Side-chain substitutions in a nanobody modelled against a DUF1905 domain-containing protein

The target, a DUF1905 domain-containing protein from Actinomycetota: MSAAFTFTATVWLWNGDSAWHFISLPEDVADEIEAITHGHTRGFGSVPVEVRSADVTWKTSIFPDRKSGTYLLPLKKQVRQDLGGCEEDSRVTVTVRIREM

The starting nanobody: QVQLVESGGGVVQAGGSLRLSCAASGSTSNILWMAWYRQAPGNVRRLVAAIFVPIGSKNYEDSVRGRFTISRDNAENTVSLQMNSLKPEDTAIYYCNVERLPNTREDNEESWGQGTQVTVSS

Predicted complex (target, then binder):
């Protein structure tokens, strides 16, 4: 069984050519994930995950963000629609499960 | 699906330079990163350099830092690797890699090129 972490976070947008929606993991969750995955991450530290919120489940990766010292979790367009909209500044509760790398 | 075509490999003397290019086509929306990997004979494929597209940040393997430069053009369909001060230990097959975030619930989509040979002779 892979480790799983439940938390609530605020949606934010990365300003660019496409409107990327992200949440940031809390520092304590990020520290645990880094400890578990140290030396076993893809690319430049990305970690494949399965994410659940309410009855919506999806797969993605989380990405380290050196400025915040935590990970970014992208919210895919279909996922945002299925959750009833995840606009900037809305709060979303997710369970993140690390997948085999 | 993203299709990737590498070019620019070849034979060069130590101390020389090469520029690799990778053209992406097909379903190229929502690219998360574009990267170059390399595989020397008898070794596993290893990351050389990557761009994380949402932020534009770049990262390099320690052995190539200061010698190699990864870049992406503003059309976002081409990633290049400028390789300077080449050494025999840089000899490898170089692979372009792209990861894309679909708009669906589907997992991130990873695509690989067929590879281009770089041979650095002394």
């Amino acid at each position: 069984m892979s480790a799983a972490f439940t938390f609530t976070a605020t949606v934010w947008l990365w300003n660019g050519d496409s409107a990327w929606h992200f949440i940031s993991l809390p520092e304590d969750v990020a520290d645990e994930i880094e400890a578990i995955t140290h030396g076993h991450t893809r690319g430049f530290g990305s970690v494949p995950v399965e994410v659940r919120s309410a009855d919506v489940t999806w797969k993605t990766s989380i990405f380290p963000d050196r400025k915040s010292g935590t990970y970014l979790l992208p919210l895919k367009k279909q996922v945002r629609q299925d959750l009833g909209g995840c606009e900037e500044d809305s709060r979303v509760t997710v369970t993140v499960r690390i997948r085999e790398m | 699906q993203v299709q990737l075509v590498e070019s620019g490999g070849g034979v060069v003397q130590a101390g020389g330079s090469l520029r690799l290019s990778c053209a992406a086509s097909g379903s190229t929306s929502n690219i998360l990163w574009m990267a170059w990997y390399r595989q020397a004979p008898g070794n596993v494929r290893r990351l050389v350099a990557a761009i994380f597209v949402p932020i534009g940040s770049k990262n390099y393997e320690d052995s190539v830092r200061g010698r190699f430069t990864i870049s992406r053009d503003n059309a976002e369909n081409t990633v290049s690797l400028q390789m300077n001060s080449l050494k025999p230990e840089d000899t490898a097959i170089y692979y372009c890699n792209v990861e894309r975030l679909p708009n669906t619930r589907e997992d991130n989509e990873e695509s690989w090129g067929q590879g281009t040979q770089v041979t650095v002779s002394s």

The site combines an aromatic patch on the target (Trp14, Trp20, Phe22, Phe63), its loop around Arg42 and Phe44, and a region where the strand bearing Trp58 meets the Lys77–Asp82 helix. The nanobody covers the patch mainly with CDR1 and CDR2, lays framework against the loop, and reaches the helix with CDR3. Residues are numbered sequentially along each chain, without an antibody numbering scheme. All structures and effects described here come from calculation, not from experiment.

1. The first mutant combines N103D and E106A in CDR3. Asn103 lies against target Lys77 and shares a backbone hydrogen bond with Gln78, while the backbone of Glu106 bonds to target Lys76. The pair is computed to be favorable and is carried forward. These contacts all persist, so they do not explain the gain. Moving a negative charge next to Lys77 may contribute, but the two substitutions are not separated.

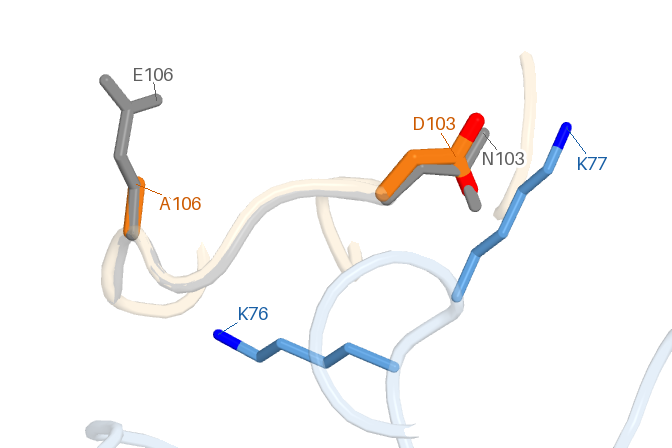
N103D and E106A beside target Lys76 and Lys77, with old side chains gray, new ones orange and target residues blue. Throughout, dashed lines are the polar contacts of just the one model drawn; the text counts only contacts that most of the models share.

2. P54L is paired with D103M. Pro54 in CDR2 meets target Trp14, Trp20 and Phe22, and Asp103 adjoins target Lys77. The calculation disfavors this mutant. Leu54 keeps the same partners and Met103 additionally reaches Trp20, but binder Arg105 leaves target Trp58, and binder Arg65 approaches the like-charged target Arg66. These shifts, or the loss of proline's rigidity, could outweigh the added contact.

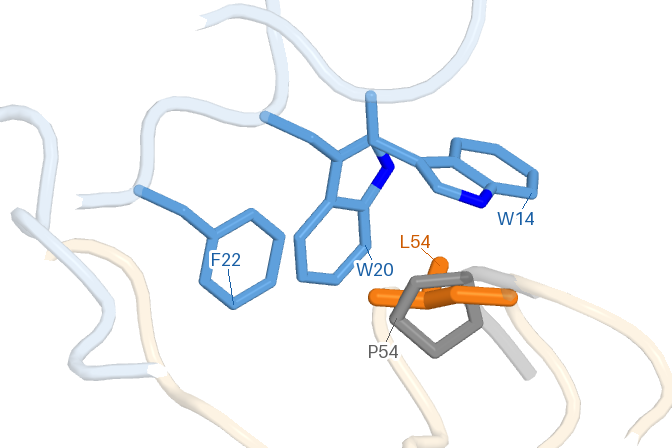
P54L with target Trp14, Trp20 and Phe22.

3. F52L and R105Y are introduced together. Phe52 in CDR2 touches target Phe22, Phe63 and Leu72; Arg105 in CDR3 rests on target Trp58 and forms a salt bridge with Asp82. The predicted effect is strongly positive, and both are retained. Tyr105 lies among target Val56, Trp58, Gln78 and Val79 and hydrogen-bonds to Asp82. Leu52 gives up target Phe22, which binder Leu32 now reaches. Either the broader burial of tyrosine or a closer fit around the smaller leucine could account for the gain.

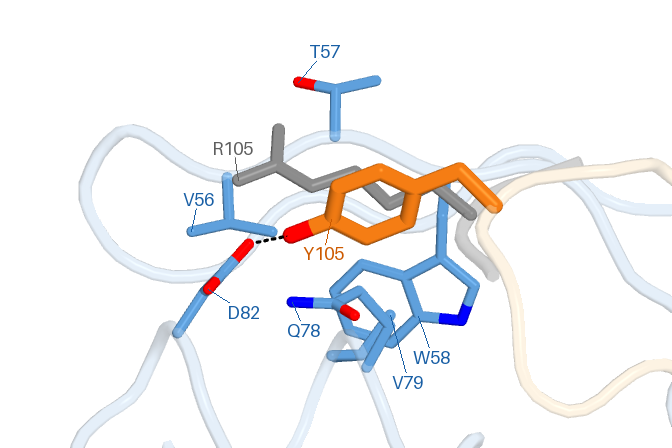
R105Y with target Val56, Trp58, Gln78, Val79 and Asp82.

4. The next substitutions are L32K and P54G. Leu32 in CDR1 contacts target Trp20, Phe22, Phe63 and Pro74, and Pro54 sits against the same aromatic patch. The pair is predicted to be harmless but no improvement, and is not kept. Lys32 retains only Trp20, and Gly54 merely grazes Trp14. New contacts from binder Trp33 and Tyr37 to the target's Gly45–Ser46 segment may offset these losses.

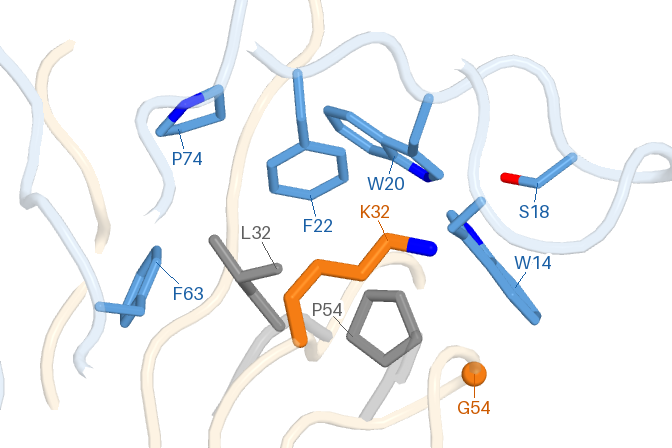
L32K and P54G with target Trp14, Trp20, Phe22, Phe63 and Pro74.

5. D103S alters the residue that lies against target Lys77 and bonds to the Gln78 backbone. The calculation is indifferent to it, and Asp103 stays. Serine loses the Lys77 contact but preserves the backbone bond, suggesting that a negative charge is dispensable here.

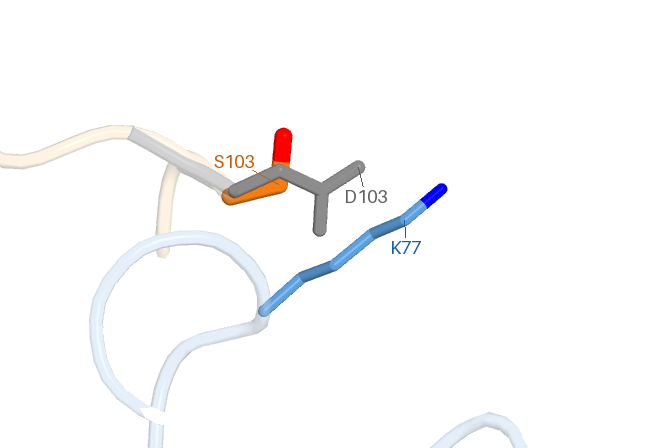
D103S beside target Lys77.

6. Y105W enlarges the ring lodged among target Val56, Trp58, Gln78, Val79 and Asp82. The predicted effect is neutral, so tyrosine remains. Tryptophan keeps these neighbors and also hydrogen-bonds to Asp82. The pocket apparently accepts either ring without rewarding the larger one.

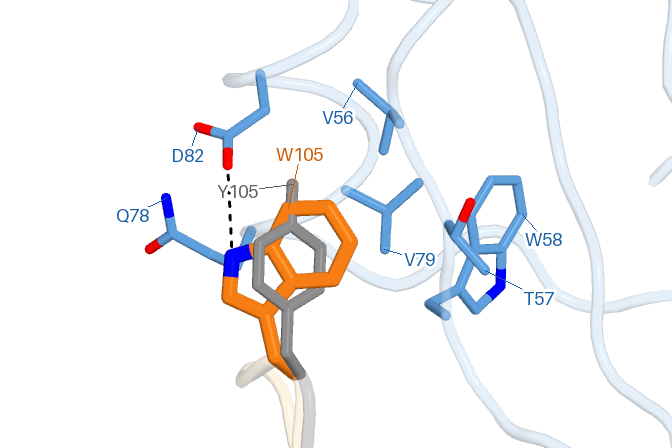
Y105W with target Val56, Trp58, Gln78, Val79 and Asp82.

7. I55V shortens a CDR2 side chain that touches target Trp12, Trp14 and Leu72. It is expected neither to help nor to hurt, and is set aside. Valine only brushes these residues, so close contact at this position seems to contribute little.

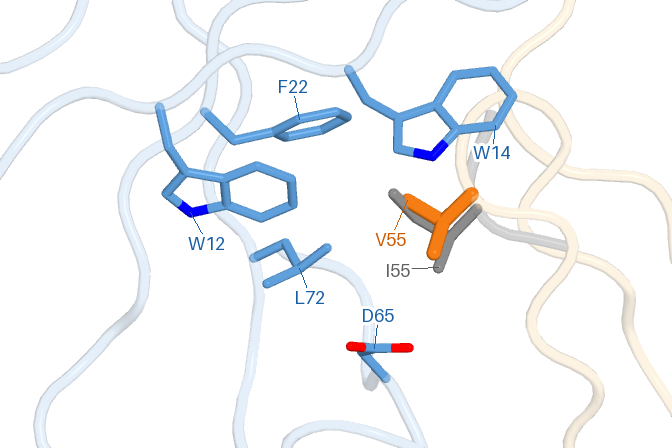
I55V with target Trp12, Trp14, Phe22 and Leu72.

8. This mutant carries N59S and E99D. Binder Asn59 lies only loosely near target Phe44, Pro64 and Arg66, whereas binder Glu99 hydrogen-bonds to target Ser46 and Ser61 and rests on Phe63. The calculation strongly disfavors the pair. Ser59 is still peripheral, but Asp99 loses both hydrogen bonds and scarcely reaches Phe63. Aspartate is probably too short to span the gap, although N59S may share the cost.

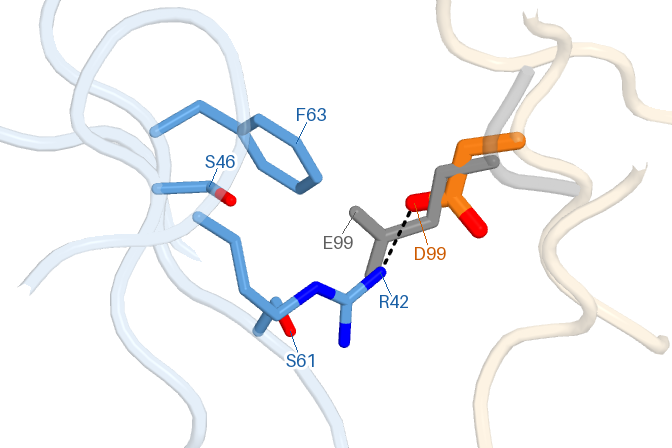
E99D with target Arg42, Ser46, Ser61 and Phe63.

9. P102T replaces a CDR3 proline that only skims target Lys76. The substitution is predicted to be helpful and joins the best design so far. Thr102 hydrogen-bonds to Lys76, which a proline side chain cannot do. Elsewhere, binder Trp33 and Tyr37 gain contacts with the target's Arg42–Ser46 loop while binder Leu52 and Pro54 lose some, so the benefit may reflect a shift in fit as well as the new bond.

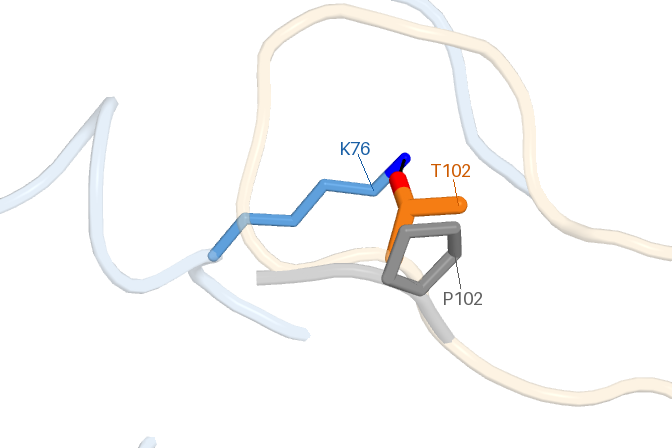
P102T beside target Lys76.

10. N30M accompanies T102E. Asn30 in CDR1 is at the fringe of target Trp20, and Thr102 bonds to target Lys76. This mutant is computed to be very unfavorable. Met30 settles against Trp20, but Glu102 hardly engages Lys76 despite its opposite charge, and binder Tyr37 loses its bond to the target Ser46 backbone. Position 102 may need a short polar group more than a charge, though the methionine is not tested alone.

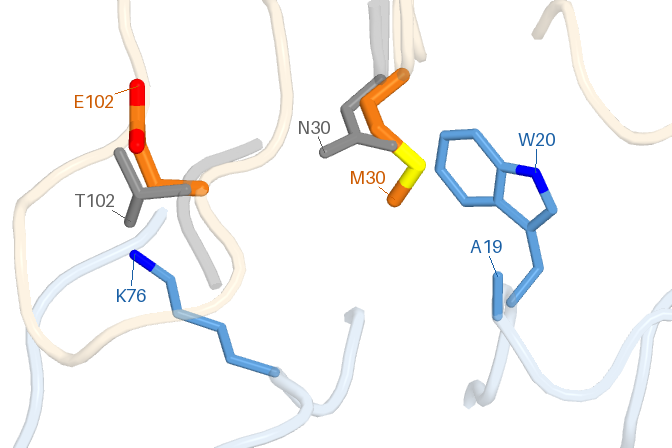
N30M and T102E with target Ala19, Trp20 and Lys76.

11. L52R is combined with E110L. Leu52 lies against target Phe63 and Asp65, and Glu110 in CDR3 forms a salt bridge with target Arg42. The pair is expected to hurt considerably. Arg52 gains a salt bridge with Asp65 and a hydrogen bond to the Pro64 backbone, but Leu110 cannot pair with Arg42, and binder Trp33 slips off target Gly45 and Ser46. The lost bridge, crowding by the long arginine, or both may be responsible.

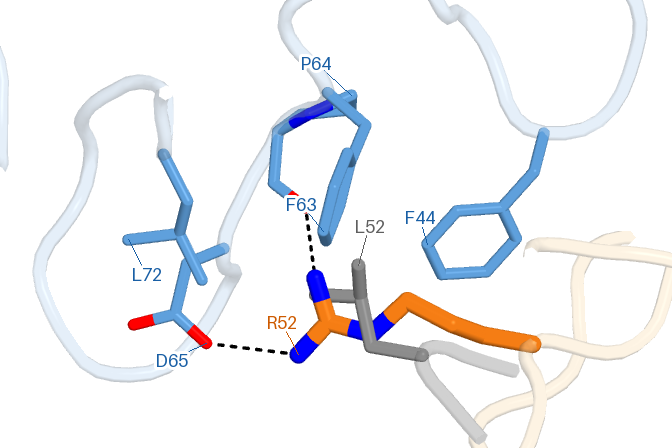
L52R with target Phe44, Phe63, Pro64 and Asp65.

12. I55L moves the branch of a side chain that now touches target Trp14 and Phe22. The calculation shows no clear preference, and isoleucine stays. Leucine keeps both contacts and adds Trp12. Together with the valine result, this suggests that the exact aliphatic shape matters little here.

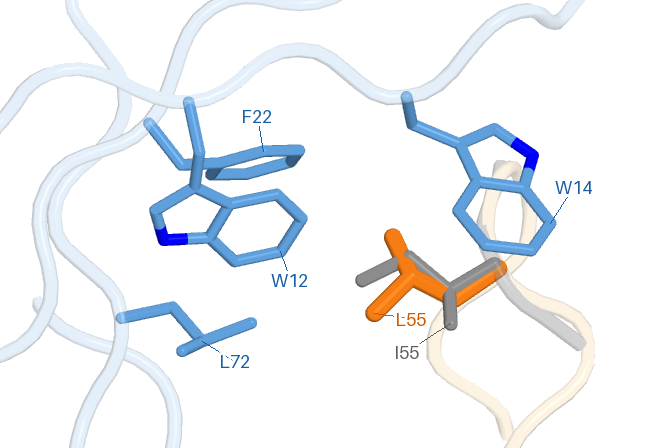
I55L with target Trp12, Trp14, Phe22 and Leu72.

13. T104I is made with Y105R, which restores the starting residue. Thr104 only borders target Lys76 and Gln78, while Tyr105 fills the pocket by target Trp58 and bonds to Asp82. The pair is computed to be neutral and is not adopted. Arg105 makes only glancing contact with target Thr57, Trp58 and Lys59, whereas Ile104 leans on Gln78. Isoleucine may compensate for the lost ring, or F52L may have supplied much of the gain in the third mutant.

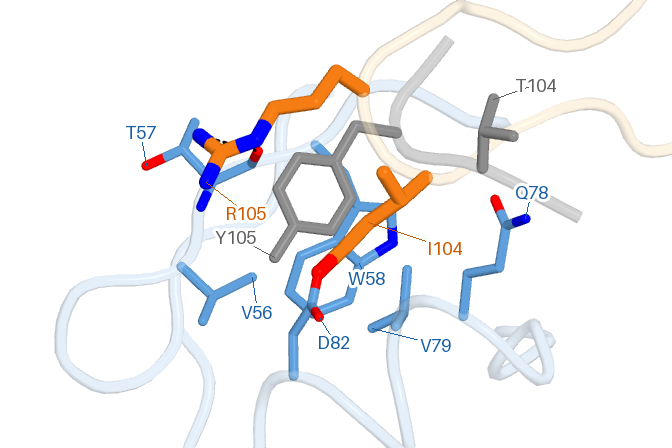
Y105R and T104I with target Val56, Trp58, Gln78, Val79 and Asp82.

14. D107S and N108Y change adjacent CDR3 residues. Asp107 touches target Lys59 and forms a salt bridge with target Arg99; Asn108 hydrogen-bonds to target Thr60 and Lys76. The predicted effect is strongly negative. Ser107 finds no lasting partner, and Tyr108 lies over Thr60 and Ser61 without the former bonds. This polar surface seems to need matched charges and hydrogen bonds more than bulk, though the loss cannot be divided between the substitutions.

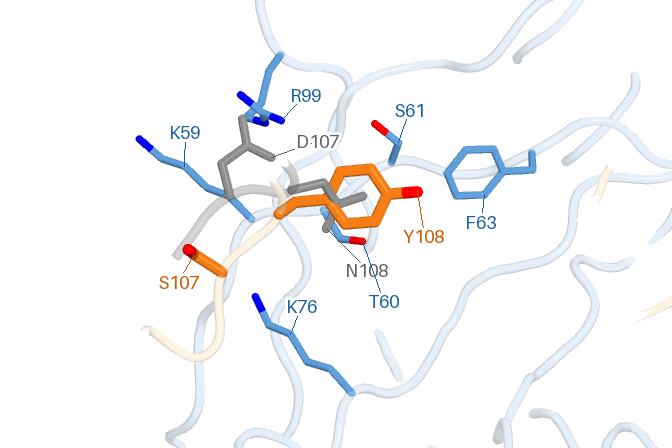
N108Y and D107S with target Lys59, Thr60, Ser61, Lys76 and Arg99.

15. W33M is paired with D103I. Trp33 in CDR1 spans target Gly45, Ser46, Phe63 and Pro64, and Asp103 adjoins target Lys77 and Gln78. The mutant is predicted to be harmful. Ile103 preserves the aspartate's contacts, but Met33 loses Pro64, and binder Tyr37 disengages from the target's Arg42–Ser46 loop. The broad indole may help seat that loop, although a hydrophobic residue beside Lys77 could also carry a cost.

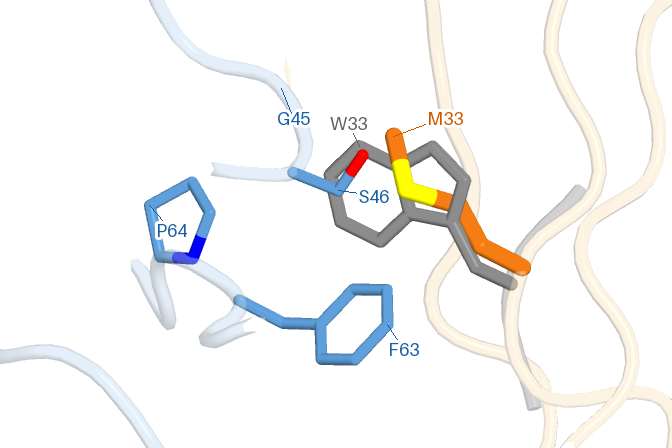
W33M with target Gly45, Ser46, Phe63 and Pro64.

16. W33V is combined with N59F. Trp33 bridges the target's Gly45–Ser46 segment and Phe63, and binder Asn59 now hydrogen-bonds to the backbone of target Pro64 and Arg66. This pair is heavily disfavored by the calculation. Val33 reaches only Phe44 and Phe63, Phe59 trades the hydrogen bonds for contact with Phe44, and binder Tyr37 again loses contacts with the loop. The result fits a need for a large ring at position 33, but the lost bonds at position 59 may matter too.

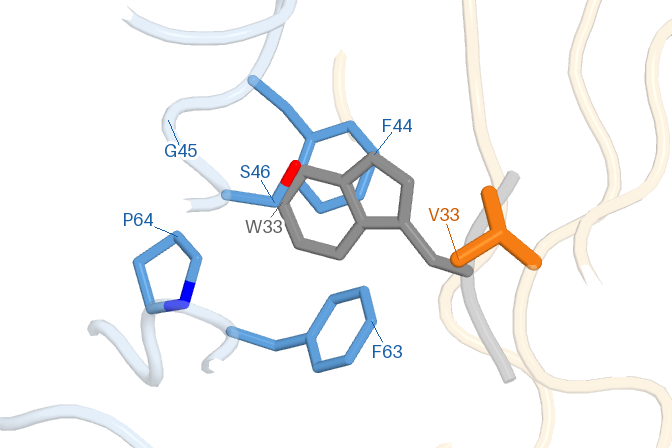
W33V with target Phe44, Gly45, Ser46, Phe63 and Pro64.

The best design overall is the ninth mutant, which carries F52L, P102T, N103D, R105Y and E106A. The calculation strongly favors it over the starting nanobody, and its interface is predicted with confidence.

Its sequence: QVQLVESGGGVVQAGGSLRLSCAASGSTSNILWMAWYRQAPGNVRRLVAAILVPIGSKNYEDSVRGRFTISRDNAENTVSLQMNSLKPEDTAIYYCNVERLTDTYADNEESWGQGTQVTVSS

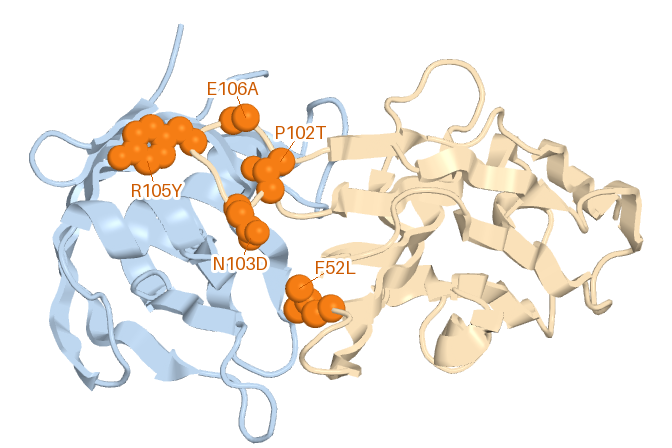
The final complex, with the target pale blue, the nanobody pale orange and the side chains that differ from the start as orange spheres.

Against this target, the predictions favor a hydrophobic center surrounded by polar groups of the right length. Binder Trp33 and Leu52 cover target Phe63, while framework residues, including Tyr37, hold the target's Arg42–Ser46 loop. In CDR3, the favored arrangement has Glu99 reaching target Ser46 and Ser61, Thr102 bonding to target Lys76, and Asn108 bonding to target Thr60 and Lys76. Binder Asp107 and Glu110 pair with target Arg99 and Arg42, respectively. Of these choices, only Thr102 is supported by a substitution made alone.

Other positions are more permissive in the calculation. Tyrosine and tryptophan serve equally at 105, and arginine does too when accompanied by Ile104. Position 55 accepts valine, leucine or isoleucine, and position 103 accepts aspartate or serine. The predictions argue against mutants that shrink Trp33, shorten Glu99, put glutamate at 102 or arginine at 52, place a bulky hydrophobic residue at 103, or remove the polar groups at 59, 107, 108 and 110, although each such change is seen only alongside another. Added hydrophobic contact is not in itself expected to help, least of all when an existing hydrogen bond or salt bridge is given up with it.